# Side-chain requirements of a minibinder against a putative sterol carrier protein

The surface covered on the target, a putative sterol carrier protein from Rhodothalassium salexigens, has two parts. One is a hydrophobic helical patch of methionines and a phenylalanine. The other is a strand edge with adjoining loops, where backbone groups are available for hydrogen bonding. The 82-residue binder meets the patch with helices 2 and 3, and the edge with the loop that precedes helix 2.

Target sequence: MSLEDMTNSVREKVSGASLNATVKFDMGDTGVIRLIGGNPPEVDNDDAAADCTIKVAQSDLQDILDGAQDAQTAFMMGKLQVEGDMGAAMQLAGAL

Starting binder: SDTRRELKEVLKEIFAANGSDDRVVLGGGPLGERFRRLLREFYEERRDRLSPEEIFDEFWRIFEEAREARRRERERERRRRQ

The two are predicted to dock like this:
């Protein structure tokens, strides 16, 4: 699944949600998916500052977006490394 | 050993190392690796009895307790210096 396809999937999943902070999925060389706080959040691929950065492998994020892996379980298994505002991460987990 | 207590203590160490209880790094370095191992143990001990959501809710309570305890410790330290 391409970065563009993953980005569109995230945008779809958060289309009915609200975020009050900026959260960034950092997949390393693949790139980033950034959610800018709002109702609904704006989604782009700009590698800029965020209130919370979630480091994750592309394949692991794909599994979460496809519903093959529960996001909360992925976190507890060490697949997600959270940096910054944990409250923002919690809010986003509720939207996915 | 009590994984709930150990998890709370490692989180307090992470908050102290980062110099902030609001913005933390939960996955990097040796302290982050210890956190991940404890979190995995915490999950494994509960997965037969609780849903992923219930286990995560318990974790979040521990996280908030550790954050609040660290805030109180910092406040006490500031008063002693003044």
């Amino acid at each position: 699944m391409s970065l563009e396809d993953m980005t569109n999937s995230v945008r779809e999943k958060v289309s009915g949600a609200s975020l009050n902070a900026t959260v960034k999925f950092d997949m390393g060389d693949t790139g980033v998916i950034r959610l800018i706080g709002g109702n609904p959040p704006e989604v782009d691929n700009d590698d800029a500052a965020a209130d919370c950065t979630i480091k994750v492998a592309q394949s692991d994020l794909q599994d979460i977006l496809d519903g093959a892996q529960d996001a909360q379980t992925a976190f507890m298994m060490g697949k997600l490394q959270v940096e910054g505002d944990m409250g923002a991460a919690m809010q986003l987990a509720g939207a996915l | 050993s009590d994984t709930r207590r150990e998890l709370k203590e490692v989180l307090k160490e992470i908050f102290a190392a980062n110099g902030s209880d609001d913005r933390v790094v939960l996955g990097g370095g040796p302290l982050g690796e210890r956190f991940r191992r404890l979190l995995r143990e915490f999950y494994e001990e509960r997965r037969d009895r609780l849903s992923p959501e219930e286990i995560f809710d318990e974790f979040w309570r521990i996280f908030e307790e550790a954050r609040e305890a660290r805030r109180r410790e910092r406040e006490r330290e500031r008063r002693r210096r003044q």

Every structure and binding effect described here is computed, and none is measured. At the outset, binder Phe35, Leu39, Tyr43, Ile55, Phe56, Phe59, Trp60 and Phe63 cover the patch formed by target Phe75, Met76, Met77, Met86 and Met90. Binder Val24 and Leu26 form backbone hydrogen bonds with target Gly84 and Val82, respectively. Each candidate is made by mutating the incumbent, the best binder so far, and is compared with it.

1. The loop mutation V25N has a positive predicted effect. Like the valine, the asparagine rests against target Glu83. Binder Leu26 trades its contact with target Met86 for one with Val82, and binder Arg23 loses its salt bridge to target Asp51. A small polar amide plausibly suits the acidic neighbour better than a branched hydrocarbon does. This candidate becomes the incumbent.

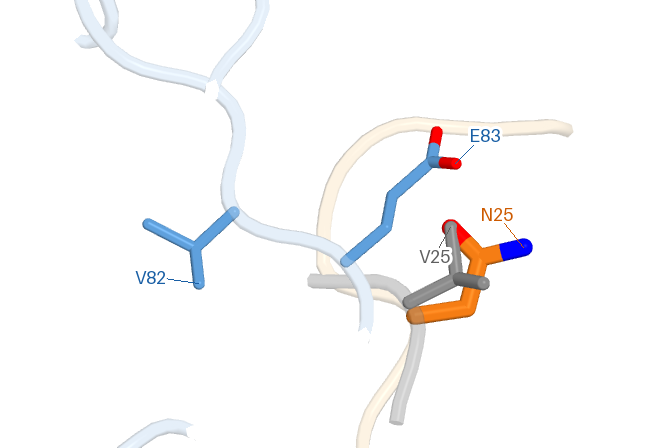
V25N beside target Val82 and Glu83, with the old side chain in gray, the new one in orange and target residues in blue. The close-ups each come from a single predicted structure, whose polar contacts are dashed; the text goes by what most predictions agree on, which may be fewer bonds.

2. For L26M, L39M, E44W and I55M together, the predicted effect is strongly negative. The new methionines retain most of the earlier contacts, and the tryptophan finds no stable partner. However, binder position 26 stops packing against target Val82, although its backbone bond survives, and binder Phe35 leaves target Phe75. Flexible methionines may hold this region less firmly than branched side chains do.

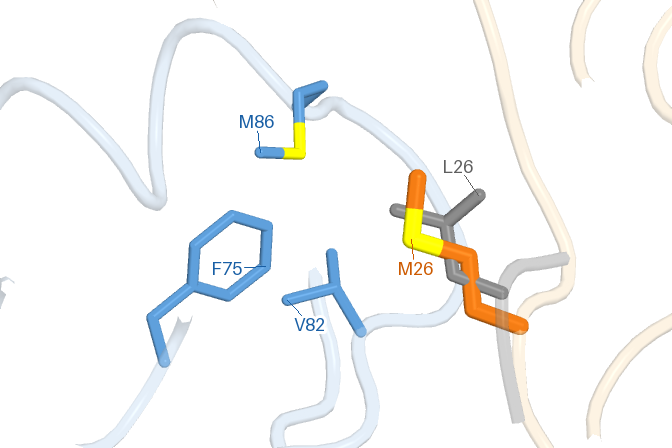
L26M with target Phe75, Val82 and Met86.

3. R79L, near the end of helix 3, is predicted to be neutral. Neither side chain keeps a contact with the target, and the incumbent stays.

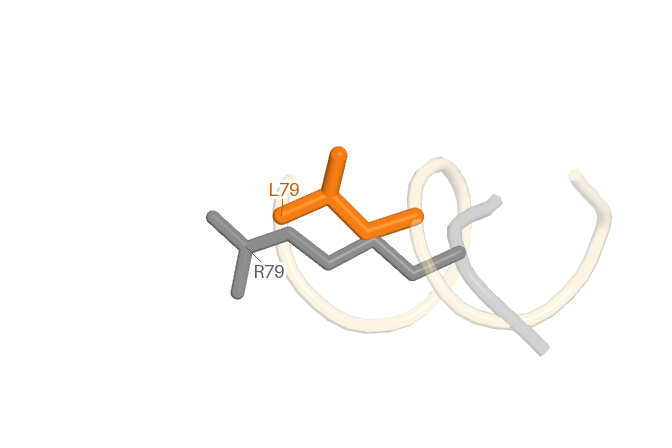
R79L, with no target residue close enough to draw.

4. The predicted effect of F56Y, in helix 3, is negative. The ring still meets target Gln72, Phe75 and Met76 but loses Met90. The added hydroxyl is probably hard to accommodate in this largely nonpolar site.

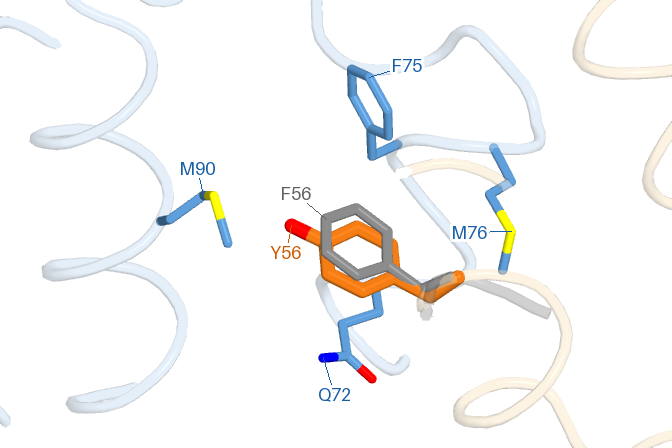
F56Y among target Gln72, Phe75, Met76 and Met90.

5. Combining D22R, R36S, R40I and W60I gives a negative predicted effect. Binder Trp60 spans target Met86 and Met90, whereas isoleucine reaches only Met90. Serine at binder position 36 gives up target Gln81, while positions 22 and 40 keep their partners. Reduced coverage is a likely cause, though no single mutation is isolated.

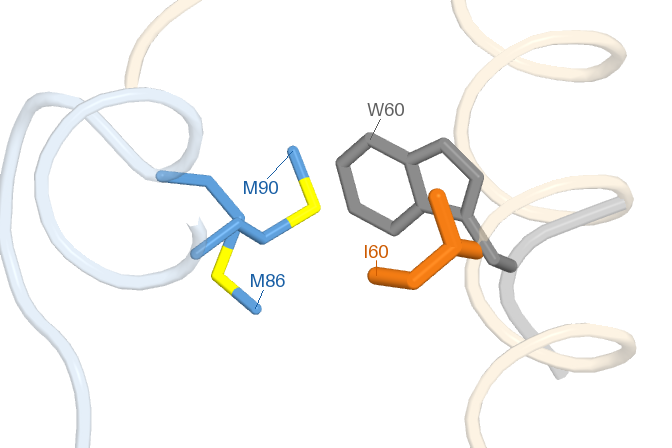
W60I with target Met86 and Met90.

6. G27T, in the loop, leaves the prediction essentially unchanged. The glycine only grazes target Gln81 and Val82, whereas threonine settles against Gln81. That added contact brings no evident benefit, and the mutation is not kept.

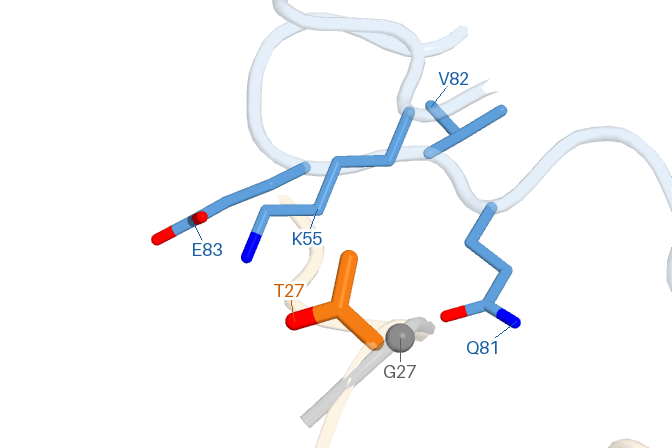
G27T near target Lys55, Gln81, Val82 and Glu83.

7. With R23I, N25V, Y43N and F59M, the predicted effect is strongly negative. The candidate cannot be placed reliably on the target, so its contacts are unknown. In the incumbent, binder Tyr43 covers target Thr73, Met76 and Met77, and binder Phe59 meets target Phe75. Removing both rings while altering the loop may leave too little to anchor the binder.

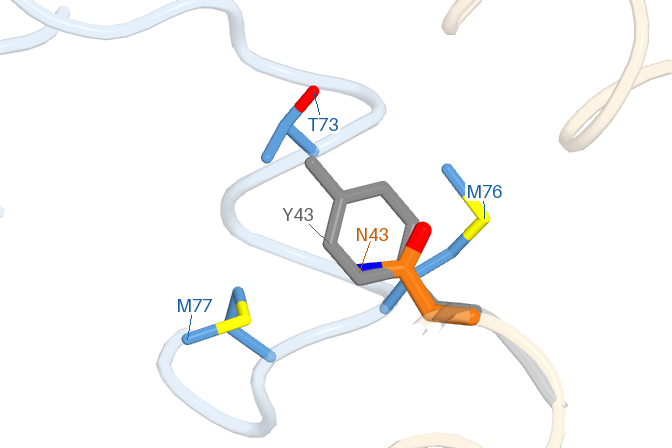
Y43N laid onto the earlier design's pose, with target Thr73, Met76 and Met77.

8. The candidate carrying D22Y, F35L, F59M and F63H shows a negative predicted effect. The new tyrosine gains packing with target Asp85 and a backbone hydrogen bond to Met86. Binder positions 26, 35, 39 and 59, however, all lose target Phe75, which suggests that peripheral gains cannot compensate for uncovering this ring.

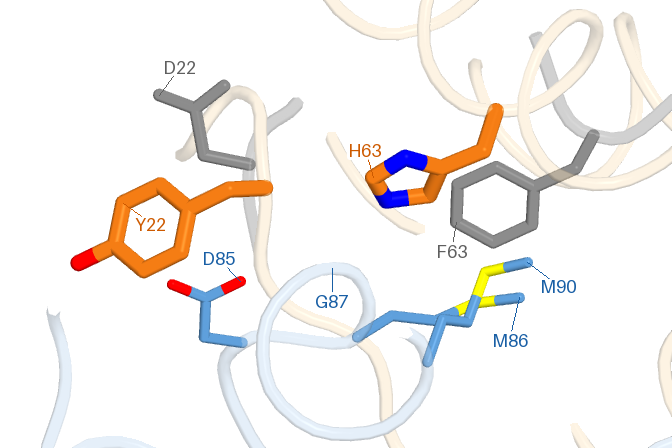
D22Y and F63H with target Asp85, Met86, Gly87 and Met90.

9. For N18E, G27V, L39A and F42L, the predicted effect is positive. In the loop, valine reaches target Lys55 and Gln81, where glycine offered little. In helix 2, the alanine keeps target Met76 but releases Phe75, and the new leucine engages Met76, which the phenylalanine did not. Target Met76 also gains packing from binder Phe59 and a backbone bond with binder Arg40, while losing binder Ile55. Position 18 of the binder stays off the interface. Smaller side chains may let helix 2 sit closer, but the credit cannot be divided. All four mutations pass into the incumbent.

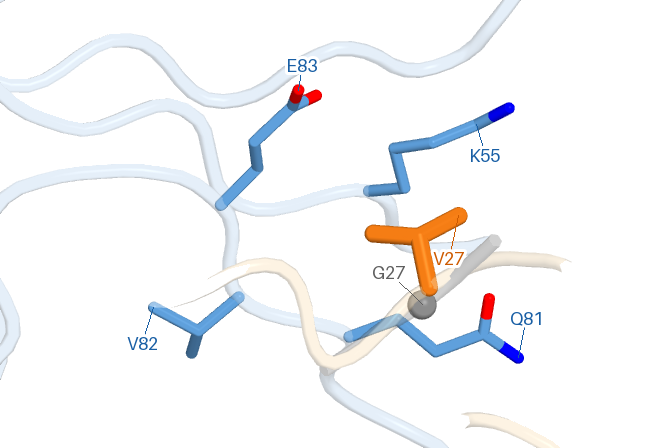
G27V near target Lys55, Gln81, Val82 and Glu83.

10. N25E, R40M, F56V and F59A together have a strongly negative predicted effect, and no dependable arrangement of the complex emerges. The two binder phenylalanines previously covered target Gln72, Phe75, Met76 and Met90 between them. Shrinking them probably hollows out the interface, and the new glutamate may also repel target Glu83.

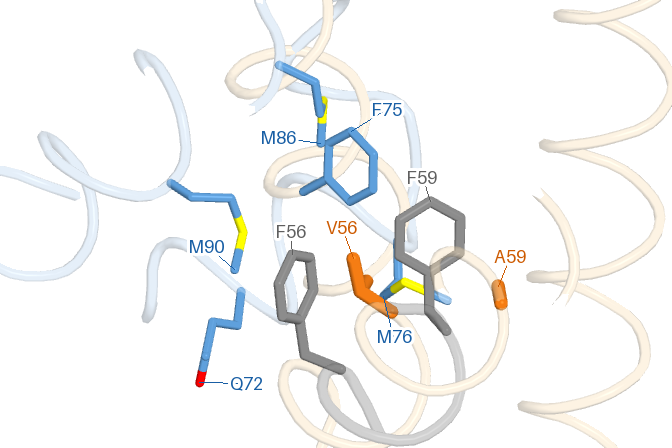
F56V and F59A laid onto the earlier design's pose, with target Gln72, Phe75, Met76, Met86 and Met90.

11. The predicted effect of T3V is negligible. This helix 1 position has no lasting target contact with either side chain, and the threonine is retained.

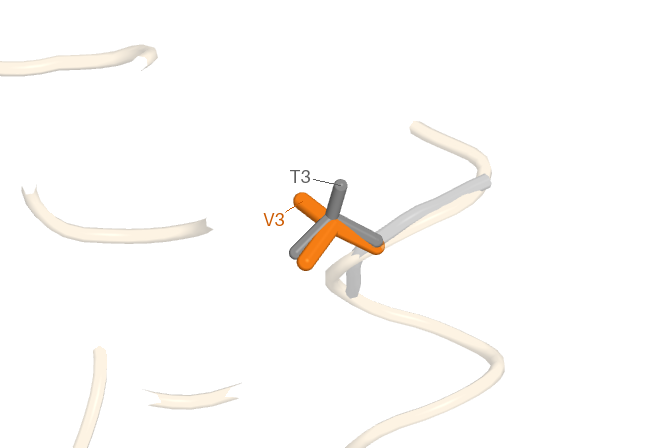
T3V, with no target residue within drawing distance.

12. When L26F, L42T, Y43W and E53S are combined, the predicted effect is strongly negative. At binder position 26, phenylalanine keeps target Val82 but exchanges Phe75 for Met86. The tryptophan holds target Thr73 and loses Met77, and binder Arg23 no longer bonds to the backbone of target Asp51. The other two mutated positions keep their partners, so poor fit of the enlarged side chains is a plausible cause.

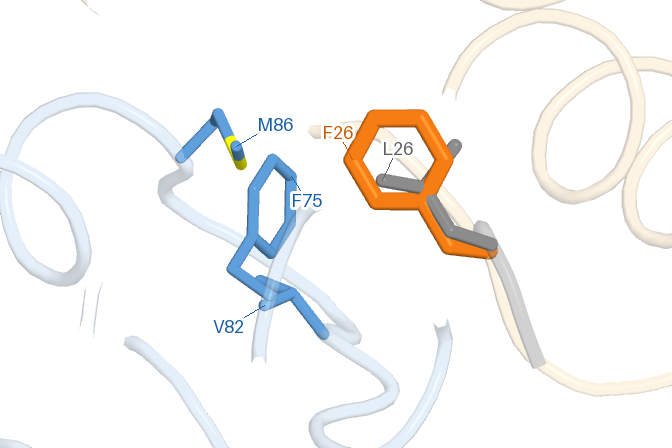
L26F with target Phe75, Val82 and Met86.

13. N25I alone produces a strongly negative predicted effect. Isoleucine still lies against target Glu83, but binder Arg36 and Ala39 lose target Gly78 and Met76, respectively. Together with the earlier comparison to valine, this suggests that a β-branched hydrophobic residue suits this loop position poorly, with consequences that extend to helix 2.

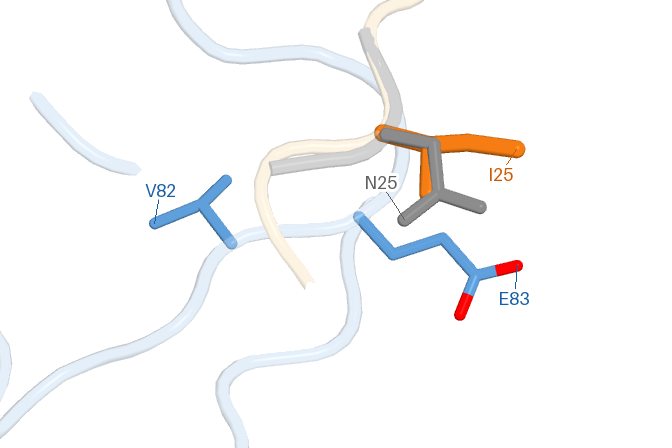
N25I beside target Val82 and Glu83.

14. The predicted effect of R23S, V24Y, Y43S and F59L is strongly negative. The binder shifts on the target. Its loop loses the hydrogen bonds to target Asp51 and Gly84, and the new tyrosine lies against target Met90 and Gln91 instead. Binder positions 43 and 59 make only glancing contacts. The loop and the helices both appear to lose their anchors.

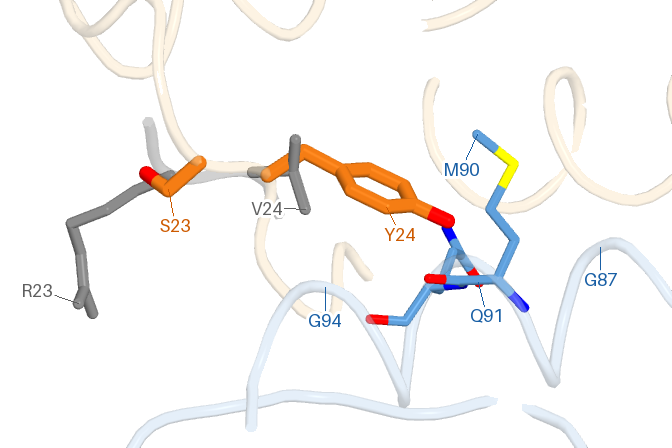
V24Y and R23S, with the old binder laid onto the new pose, near target Gly87, Met90, Gln91 and Gly94.

15. G28D, G32A, R80E and R81S jointly yield a positive predicted effect. None of these positions contacts the target steadily before or after, and binder Asn25 loses its packing with target Glu83, so the contacts do not explain the gain. Replacing the glycines may stiffen the loop and helix 2. The whole set is carried forward.

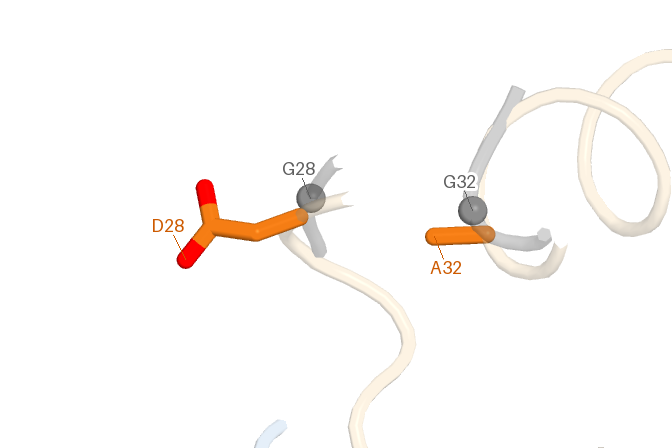
G28D and G32A, with no target residue near enough to show.

16. For R23K, L26N, R36I and R40K, the predicted effect is strongly negative. The placement of the binder becomes uncertain. In the incumbent, all four positions touch the target, with binder Leu26 bridging target Phe75 and Val82. A polar amide would be expected to serve poorly there, though the other mutations may contribute.

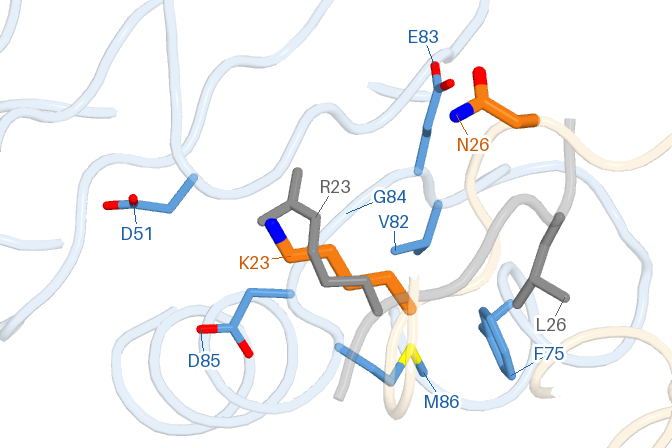
L26N and R23K laid onto the earlier design's pose, with target Asp51, Phe75 and Val82 through Met86.

17. D22N, R36V, R40L and F63V give a strongly negative predicted effect. The asparagine adds hydrogen bonds to target Asp85, Met86 and Gly87. Against this, binder position 36 loses target Gln81, binder position 40 loses its backbone bond to target Met76, and a smaller side chain replaces the ring against target Met86. These changes in the helices seem to outweigh the new bonds.

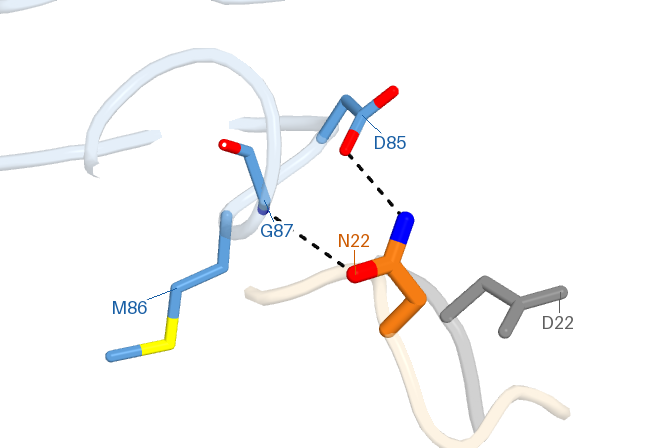
D22N beside target Asp85, Met86 and Gly87.

18. With V24L, L42Y, W60L and F63I, the predicted effect is strongly negative. Binder position 24 gains target Met86, but binder position 60 loses it, and the isoleucine meets it with less surface than phenylalanine offers. The tyrosine keeps target Met76, while binder Ala39 loses it. Thinner aromatic cover on helix 3 and crowding on helix 2 are both possible causes.

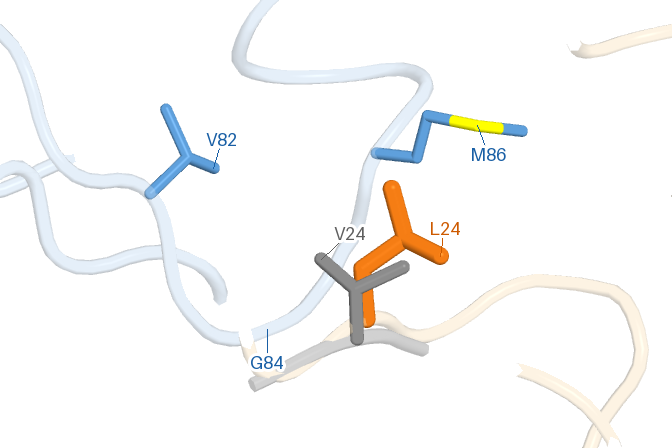
V24L with target Val82, Gly84 and Met86.

19. E44L, in helix 2, makes no appreciable predicted difference. The glutamate only brushes target Met77, and leucine has no consistent partner. The incumbent stands.

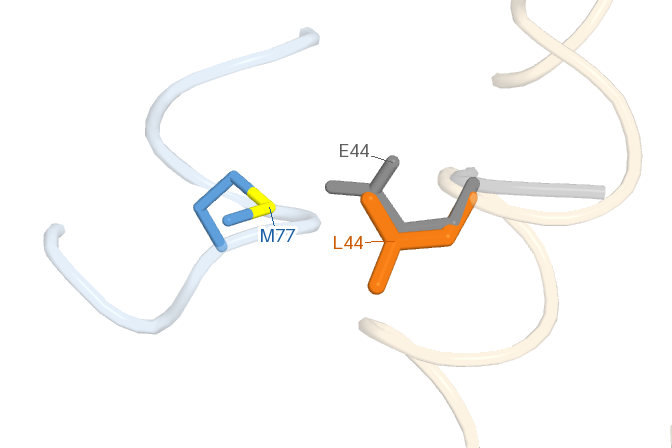
E44L near target Met77.

The best design overall is candidate 15, which carries N18E, V25N, G27V, G28D, G32A, L39A, F42L, R80E and R81S. Its predicted improvement over the start is large, and its interface is modelled with confidence.

Final binder: SDTRRELKEVLKEIFAAEGSDDRVNLVDGPLAERFRRLARELYEERRDRLSPEEIFDEFWRIFEEAREARRRERERERRESQ

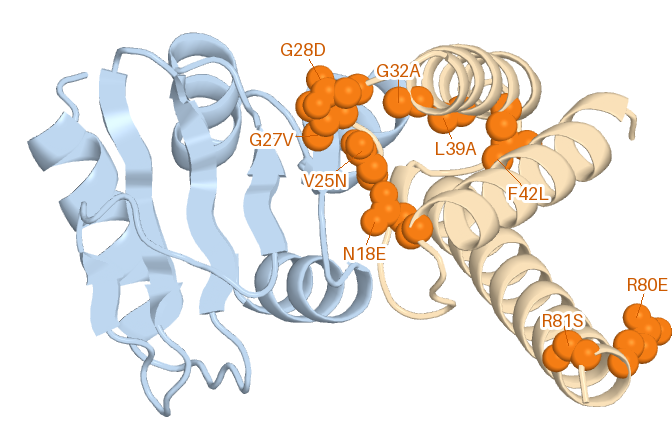
The final complex, with the target in pale blue, the binder in pale orange and side chains that differ from the start as orange spheres.

The predictions favor broad aromatic cover of the target's hydrophobic patch. Binder Phe35, Phe56 and Phe59 surround target Phe75, binder Trp60 and Phe63 cover target Met86, and binder Tyr43 lies over target Thr73 and Met77. Among these binder positions, only 56 is tested alone, and there phenylalanine is preferred to tyrosine. The other preferences are inferred from combined mutations, as is the fit of the smaller binder Ala39 and Leu42 against target Met76.

Along the strand edge, the predictions favor a loop that keeps its hydrogen bonds to the backbone of target Asp51, Val82 and Gly84. On the binder, the best-supported choice is asparagine rather than valine or isoleucine at position 25. Leucine at 26, valine at 27 and arginines at 23, 36 and 40 are favored more tentatively, as is replacing the glycines at 28 and 32. The computed outcomes argue against shrinking the aromatic anchors, uncovering target Phe75, or accepting new peripheral hydrogen bonds at the expense of central packing.